A serine sits in a helix of the target, offering a hydroxyl group amid a largely hydrophobic patch. The target is a nicotinamidase-related amidase from Gammaproteobacteria, possibly a single domain of it, and the design is a 94-residue minibinder.

Target: MEPLATNAALVIVGVITNNSVEATVRSGGNLGLDVIVAADACFTFDQADLSGRLWPAEDVHALSLSNLAMDYARVFQTSEILASH

Starting design: LRSLRLVQDGDVTFAEVELDDGDDRLIIRAGVRDNRLVVEAEYTGPAPRPLSQPFDVVVLIARTDEELVLVVTVQTPDGFIAQAERVLPLDRDQ

Folding the sequences together gives this model.
């Protein structure tokens, strides 16, 4: 449900980048909202994939944000958000 | 989850989330101050992976012409969900 009836920009920050942050961003994008993710305000952890390979948190974070930037959100640093929007 | 609260610093309110999982402590503060996004995280603990199970904390900041809305959602590994919301009016013409 989306109580926002206006043309609002939505800034999302938090943890875990590749979990709840990604889910929230994709939901906002699917609702047609103008979604922005603050890259330096999102965090994640080292993560093992299903084959058992361990991915460092930095790589998990970068890939997750790159995937979101394809069609769901714009990804900025916090300083860029305040300066530009 | 230790606490989820709104904390004031002068005229500005922040959402502060404190997570305590045994020996590890993570504090996330997020808010908007004078049209600036403020996000701080502080970790205290001995381990390189501070939480044995992931916590999820999402802060939504929505800005319209008339208001700022802050929503903080926390989900703990135990399945508890806690949420707080703050709406700040943008009234610069008065």
């Amino acid at each position: 449900m989306e109580p926002l009836a206006t043309n609002a920009a939505l800034v999302i920050v938090g943890v875990i980048t590749n979990n709840s942050v990604e889910a929230t961003v994709r939901s906002g994008g699917n609702l047609g909202l103008d979604v922005i993710v603050a890259a330096d305000a999102c965090f994640t952890f080292d993560q093992a994939d299903l084959s058992g390979r361990l991915w460092p948190a930095e790589d998990v974070h970068a890939l997750s944000l790159s995937n979101l930037a394809m069609d769901y959100a714009r990804v900025f640093q916090t300083s860029e958000i305040l300066a530009s929007h | 989850l230790r606490s989820l609260r709104l904390v004031q610093d002068g005229d500005v309110t922040f959402a502060e989330v404190e997570l305590d999982d045994g020996d590890d402590r993570l504090i996330i503060r997020a808010g908007v101050r004078d049209n600036r996004l403020v996000v701080e995280a502080e970790y205290t603990g001995p381990a390189p992976r501070p939480l044995s199970q992931p916590f999820d904390v999402v802060v939504l900041i929505a800005r319209t012409d008339e208001e700022l809305v802050l929503v903080v959602t926390v989900q703990t590994p135990d399945g508890f969900i806690a949420q707080a919301e703050r709406v700040l009016p943008l009234d610069r013409d008065q």

The binder's fifth strand pairs with a target strand: binder V57, V59 and I61 make backbone hydrogen bonds to target V15, V13 and V11, respectively. Each mutant is compared with the working design, the best one so far. All structures and outcomes here are computed from predicted interfaces, not measured.

The first mutant is L37N+P54I+V57E. Binder L37 rests on target L82, P54 grazes target I16, and V57 lies against target V15. The combination is predicted to weaken binding, and the model cannot place the mutant reliably. Polar side chains at 37 and 57 probably suit these greasy partners poorly.

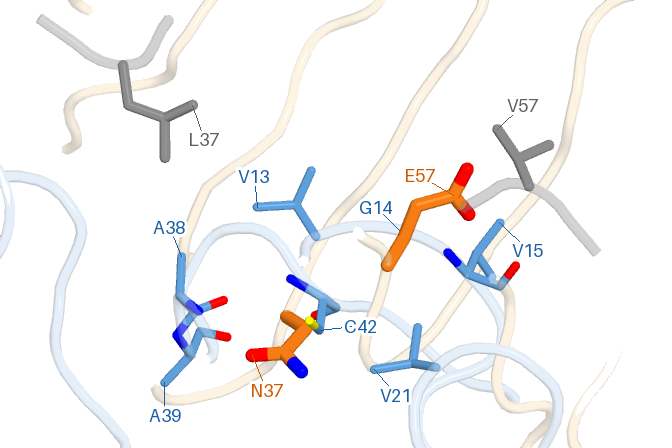
L37N+V57E overlaid on the earlier pose near target V13, V15 and V21, with old side chains gray, new ones orange and target residues blue. Each close-up shows one of several predicted models, with close polar atoms joined by dashes; a bond that most other predictions lack is treated as absent in the text.

L51F+V57G changes a binder loop leucine that skims target F45, along with the valine on target V15. The pair is expected to hurt. No dependable pose emerges, but glycine has no side chain to pack and may loosen the pairing strand.

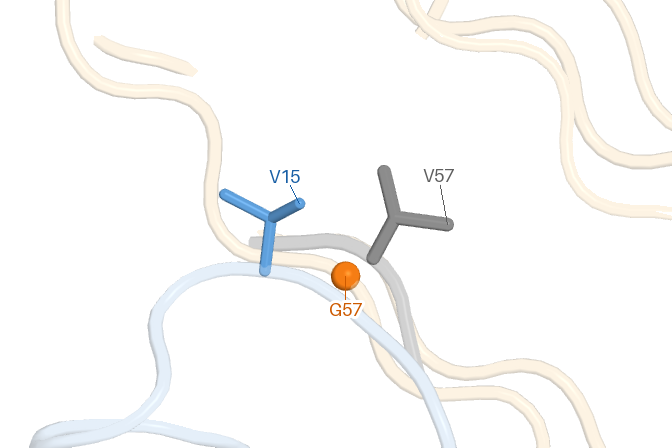
V57G beside target V15.

In R49Y+V57F+V59N, the old arginine lightly touches target F45, while the valines cover target V15 and V13. This mutant is less likely to bind, by the model, and its contacts are uncertain. Valine favors strands, so replacing both could unsettle the pairing.

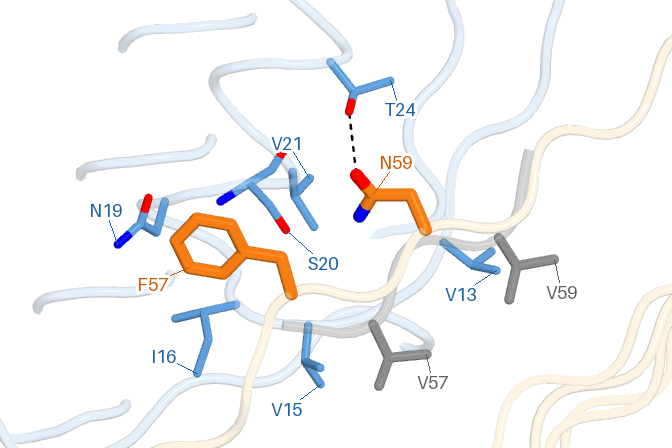
V57F+V59N with target V13, V15 and S20.

L51M+V58A+I61E alters the binder's loop near target F45, its contact with target helix residues S20, V21 and T24, and its pairing position opposite target V11. The result is computed to be unfavorable, with no trustworthy pose. Alanine may leave a gap against the helix, and glutamate may bring charge into nonpolar surroundings.

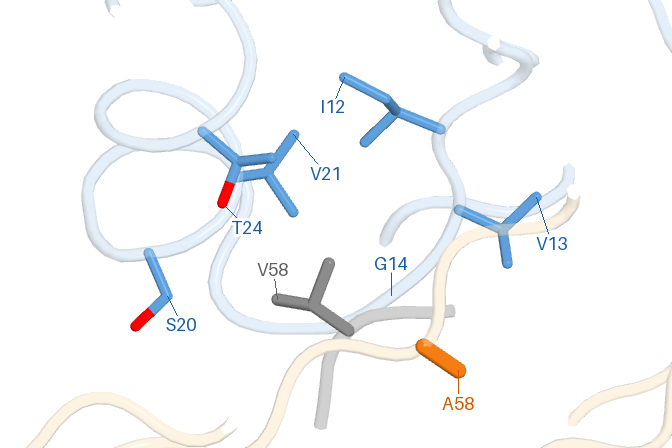
V58A with target S20, V21 and T24.

R63F replaces a fifth-strand arginine that only brushes target A8 and A9. Predicted binding stays about the same, and the mutation is not kept. The model leaves the new ring's contacts unresolved.

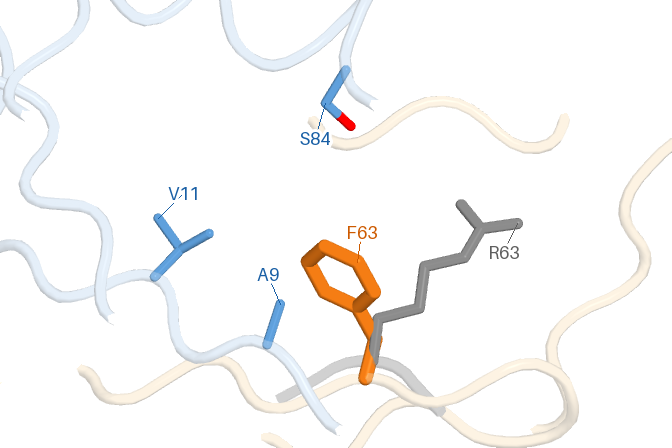
R63F near target A9, V11 and S84.

I61K changes only the binder residue whose backbone pairs with target V11. The modelled interface deteriorates, and no clear binding arrangement appears. Lysine can make the same backbone bonds, so the likelier problem is trading a branched, nonpolar side chain for a flexible, charged one.

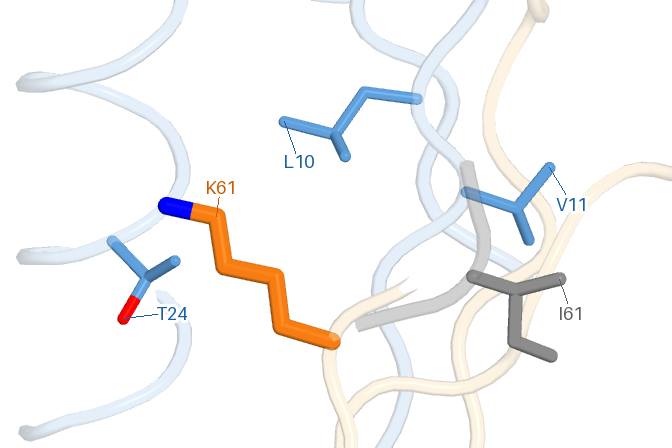
I61K overlaid on the earlier pose, with target L10, V11 and T24.

D56Y removes a binder aspartate that hydrogen-bonds to target S20, the helix serine, and to the backbone of target I16. The change is expected to make little difference, so the starting sequence remains the working design. Without a reliable pose, contacts cannot explain this tolerance.

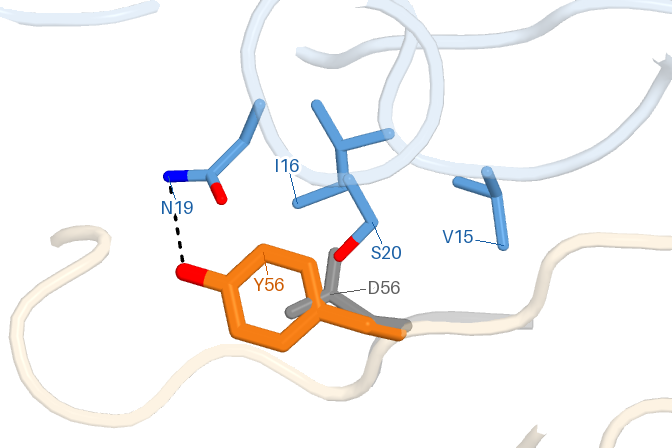
D56Y near target I16, N19 and S20.

I28F+A41F+R63F puts phenylalanines on the binder's third, fourth and fifth strands. Beforehand, binder I28 has no stable contact, A41 touches target F43, and R63 grazes target A8 and A9. The set is predicted to strengthen binding and becomes the working design.

Binder F28 now lies against target V13, G14 and F43, binder F41 meets target V15, F43 and F45, and binder F63 reaches target L82. The pose shifts, bringing binder V39, Y43 and D56 against target F43, F45 and N19, respectively. The rings plausibly fill out a hydrophobic cluster. R63F alone was neutral, but the individual contributions here cannot be separated.

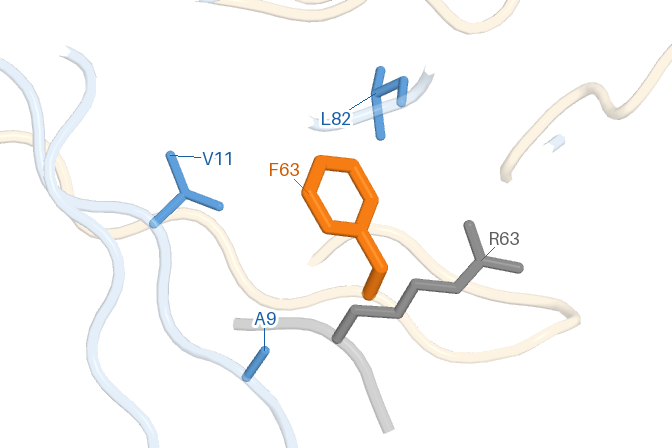
R63F with target A9, V11 and L82.

L26D+Y43S+R49N takes a binder leucine at the fringe of target V15, plus a tyrosine and an arginine that both lean on target F45. These mutations are computed to be unfavorable. None of the replacements holds a stable contact, although binder V39 gains one with target V13. Uncovering the target's F45 ring is a likely cost.

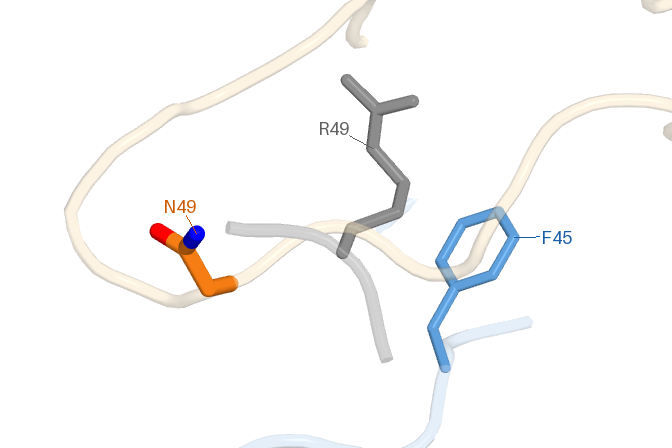
R49N beside target F45.

F41A+V57S+Q94R changes the binder's ring on target V15, F43 and F45, its valine on target V15, and its terminal glutamine, which has no regular partner. By the model, binding becomes less likely. The mutant cannot be positioned with confidence, perhaps because too much nonpolar cover around target V15 is gone.

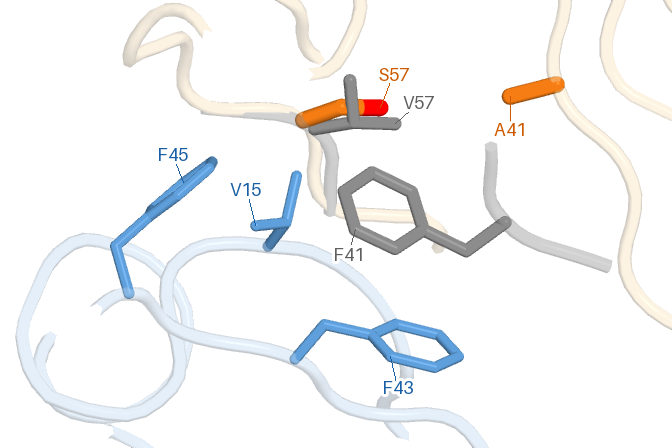
F41A+V57S with target V15, F43 and F45.

L26E+L37Q swaps two binder leucines, the first just reaching target V15 and the second now resting on target T78. The swaps are expected to hurt, and the pose becomes uncertain. Polar residues on these strands could disturb either the interface or the binder's own packing.

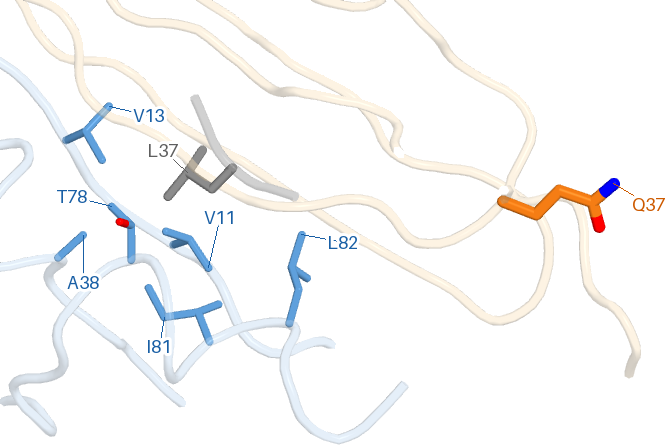
L37Q overlaid on the earlier pose, with target V11, T78 and L82.

D56N turns an acid into an amide. In the working design, binder D56 sits against target N19 and S20, hydrogen-bonding to both and to the backbone at target I16 and S20. The modelled interface improves greatly, and the mutation is carried forward.

N56 keeps these contacts except the hydrogen bond to target N19, and binder V39 picks up target V13. The gain may come from holding the same polar site without partly burying a charge. Tyrosine also removed the charge, to no benefit in the starting design, so asparagine's compact shape or the shifted pose probably matters too.

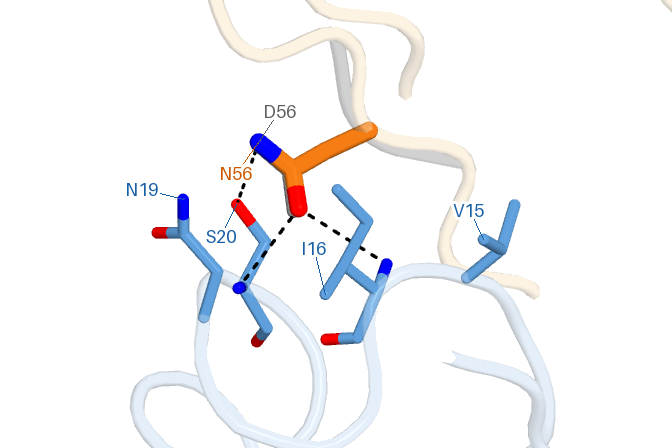
D56N with target I16, N19 and S20.

L37M+F55K replaces the binder's leucine on target T78 and a loop phenylalanine that covers target V15 and F45. This is predicted to weaken binding sharply. Binder M37 reaches target V11, T78 and L82, but K55 merely skims target V15 and I16. Binder P54 gains target I16, while V39 loses target V13. Losing the ring seems the likelier culprit, though neither mutation is tested alone.

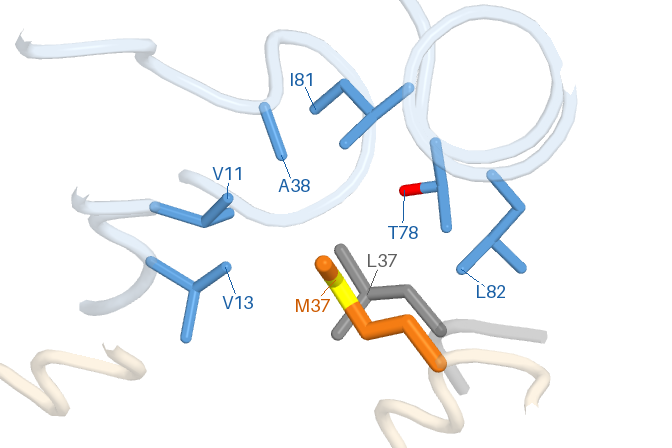
L37M among target V11, T78 and L82.

T64D+E66R changes two binder loop residues just past the fifth strand, neither in steady contact with the target. The pair is computed to be favorable and joins the working design. The new residues make no lasting contact either. Binder I61 now nestles against target V11 and V13, binder F63 trades target V11 for I81, and binder L60 loses target T24. The contacts offer no direct explanation, though the loop may adjust how the strand sits.

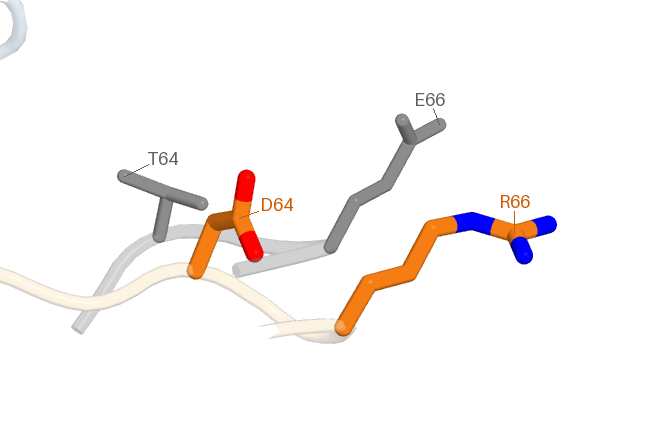
T64D+E66R, with the old binder overlaid on the new pose.

In L51F+L60V+I61T, the original binder residues touch target Q47, target L10 and I12, and target V11 and V13, respectively. The modelled interface deteriorates badly. F51 has no stable partner, while V60 keeps the leucine's contacts. T61 retains the strand pairing and adds a hydrogen bond to target V11's backbone, but loses the side-chain packing. Binder F28 also leaves target V15, and binder L68 leaves target L82. The extra bond apparently cannot repay the lost hydrophobic contact.

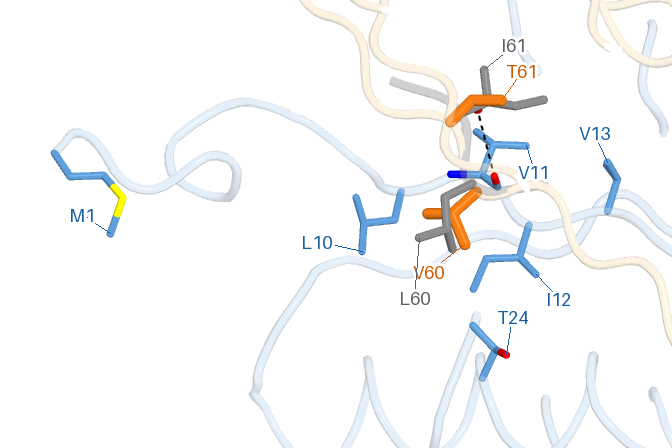
L60V+I61T with target L10, V11, I12 and V13.

N35L+V59W alters a binder loop asparagine at the edge of target L82 and the valine that pairs with and rests on target V13. The model finds this mutant far less likely to bind. L35 reaches target H85, and W59 keeps the pairing while spreading onto target G14. Binder L51 and F63 gain target F45 and A9, but binder V39 and I61 lose target V13, and binder L60 loses target I12. Tryptophan's bulk may pry its neighbors away.

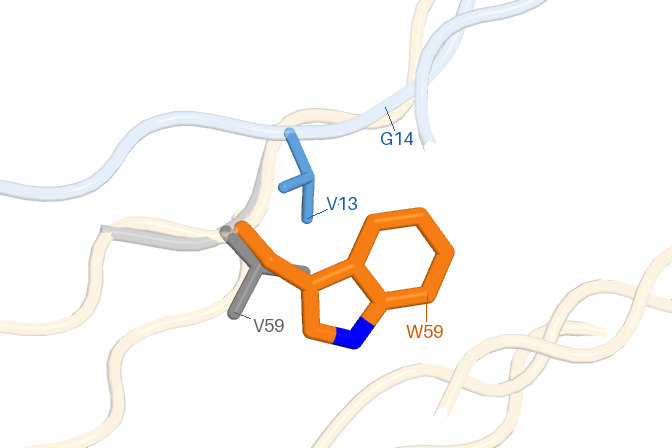
V59W against target V13 and G14.

The best design overall carries I28F+A41F+D56N+R63F+T64D+E66R. Its interface is confidently modelled, and it is predicted to bind far better than the start.

Final design: LRSLRLVQDGDVTFAEVELDDGDDRLIFRAGVRDNRLVVEFEYTGPAPRPLSQPFNVVVLIAFDDRELVLVVTVQTPDGFIAQAERVLPLDRDQ

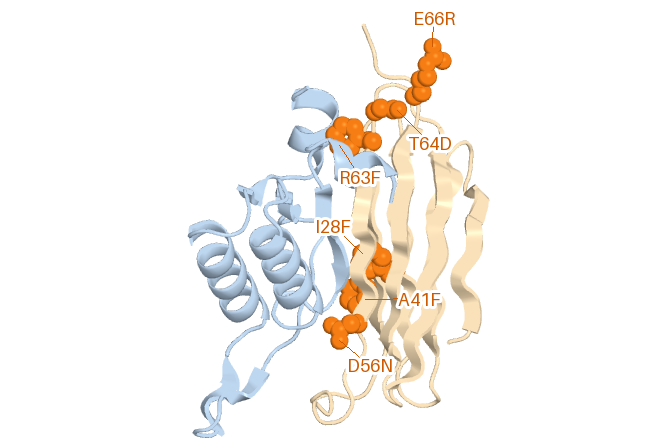
The final complex, with the target pale blue, the binder pale orange and side chains that differ from the start as orange spheres.

Against this target, the predictions favor a binder strand that pairs with target V11, V13 and V15 through branched, nonpolar residues: isoleucine at binder position 61 and valines at 59 and 57. Between them, binder V58 covers the target helix, and L60 meets target L10 and I12. Aromatic side chains at binder positions 28, 41, 43 and 55 suit the patch around target V15, F43 and F45, while binder L37 and F63 give hydrophobic cover to the target's T78 to L82 region.

At target S20 and the nearby backbone, the model prefers a compact, neutral hydrogen-bonding partner, asparagine at binder position 56. It also favors binder D64 and R66 together, probably indirectly. The changes to avoid, judging mostly from combined mutations, are polar or charged residues in the hydrophobic contacts, glycine or bulky rings in the middle of the pairing strand, and anything that strips the cover from target F45.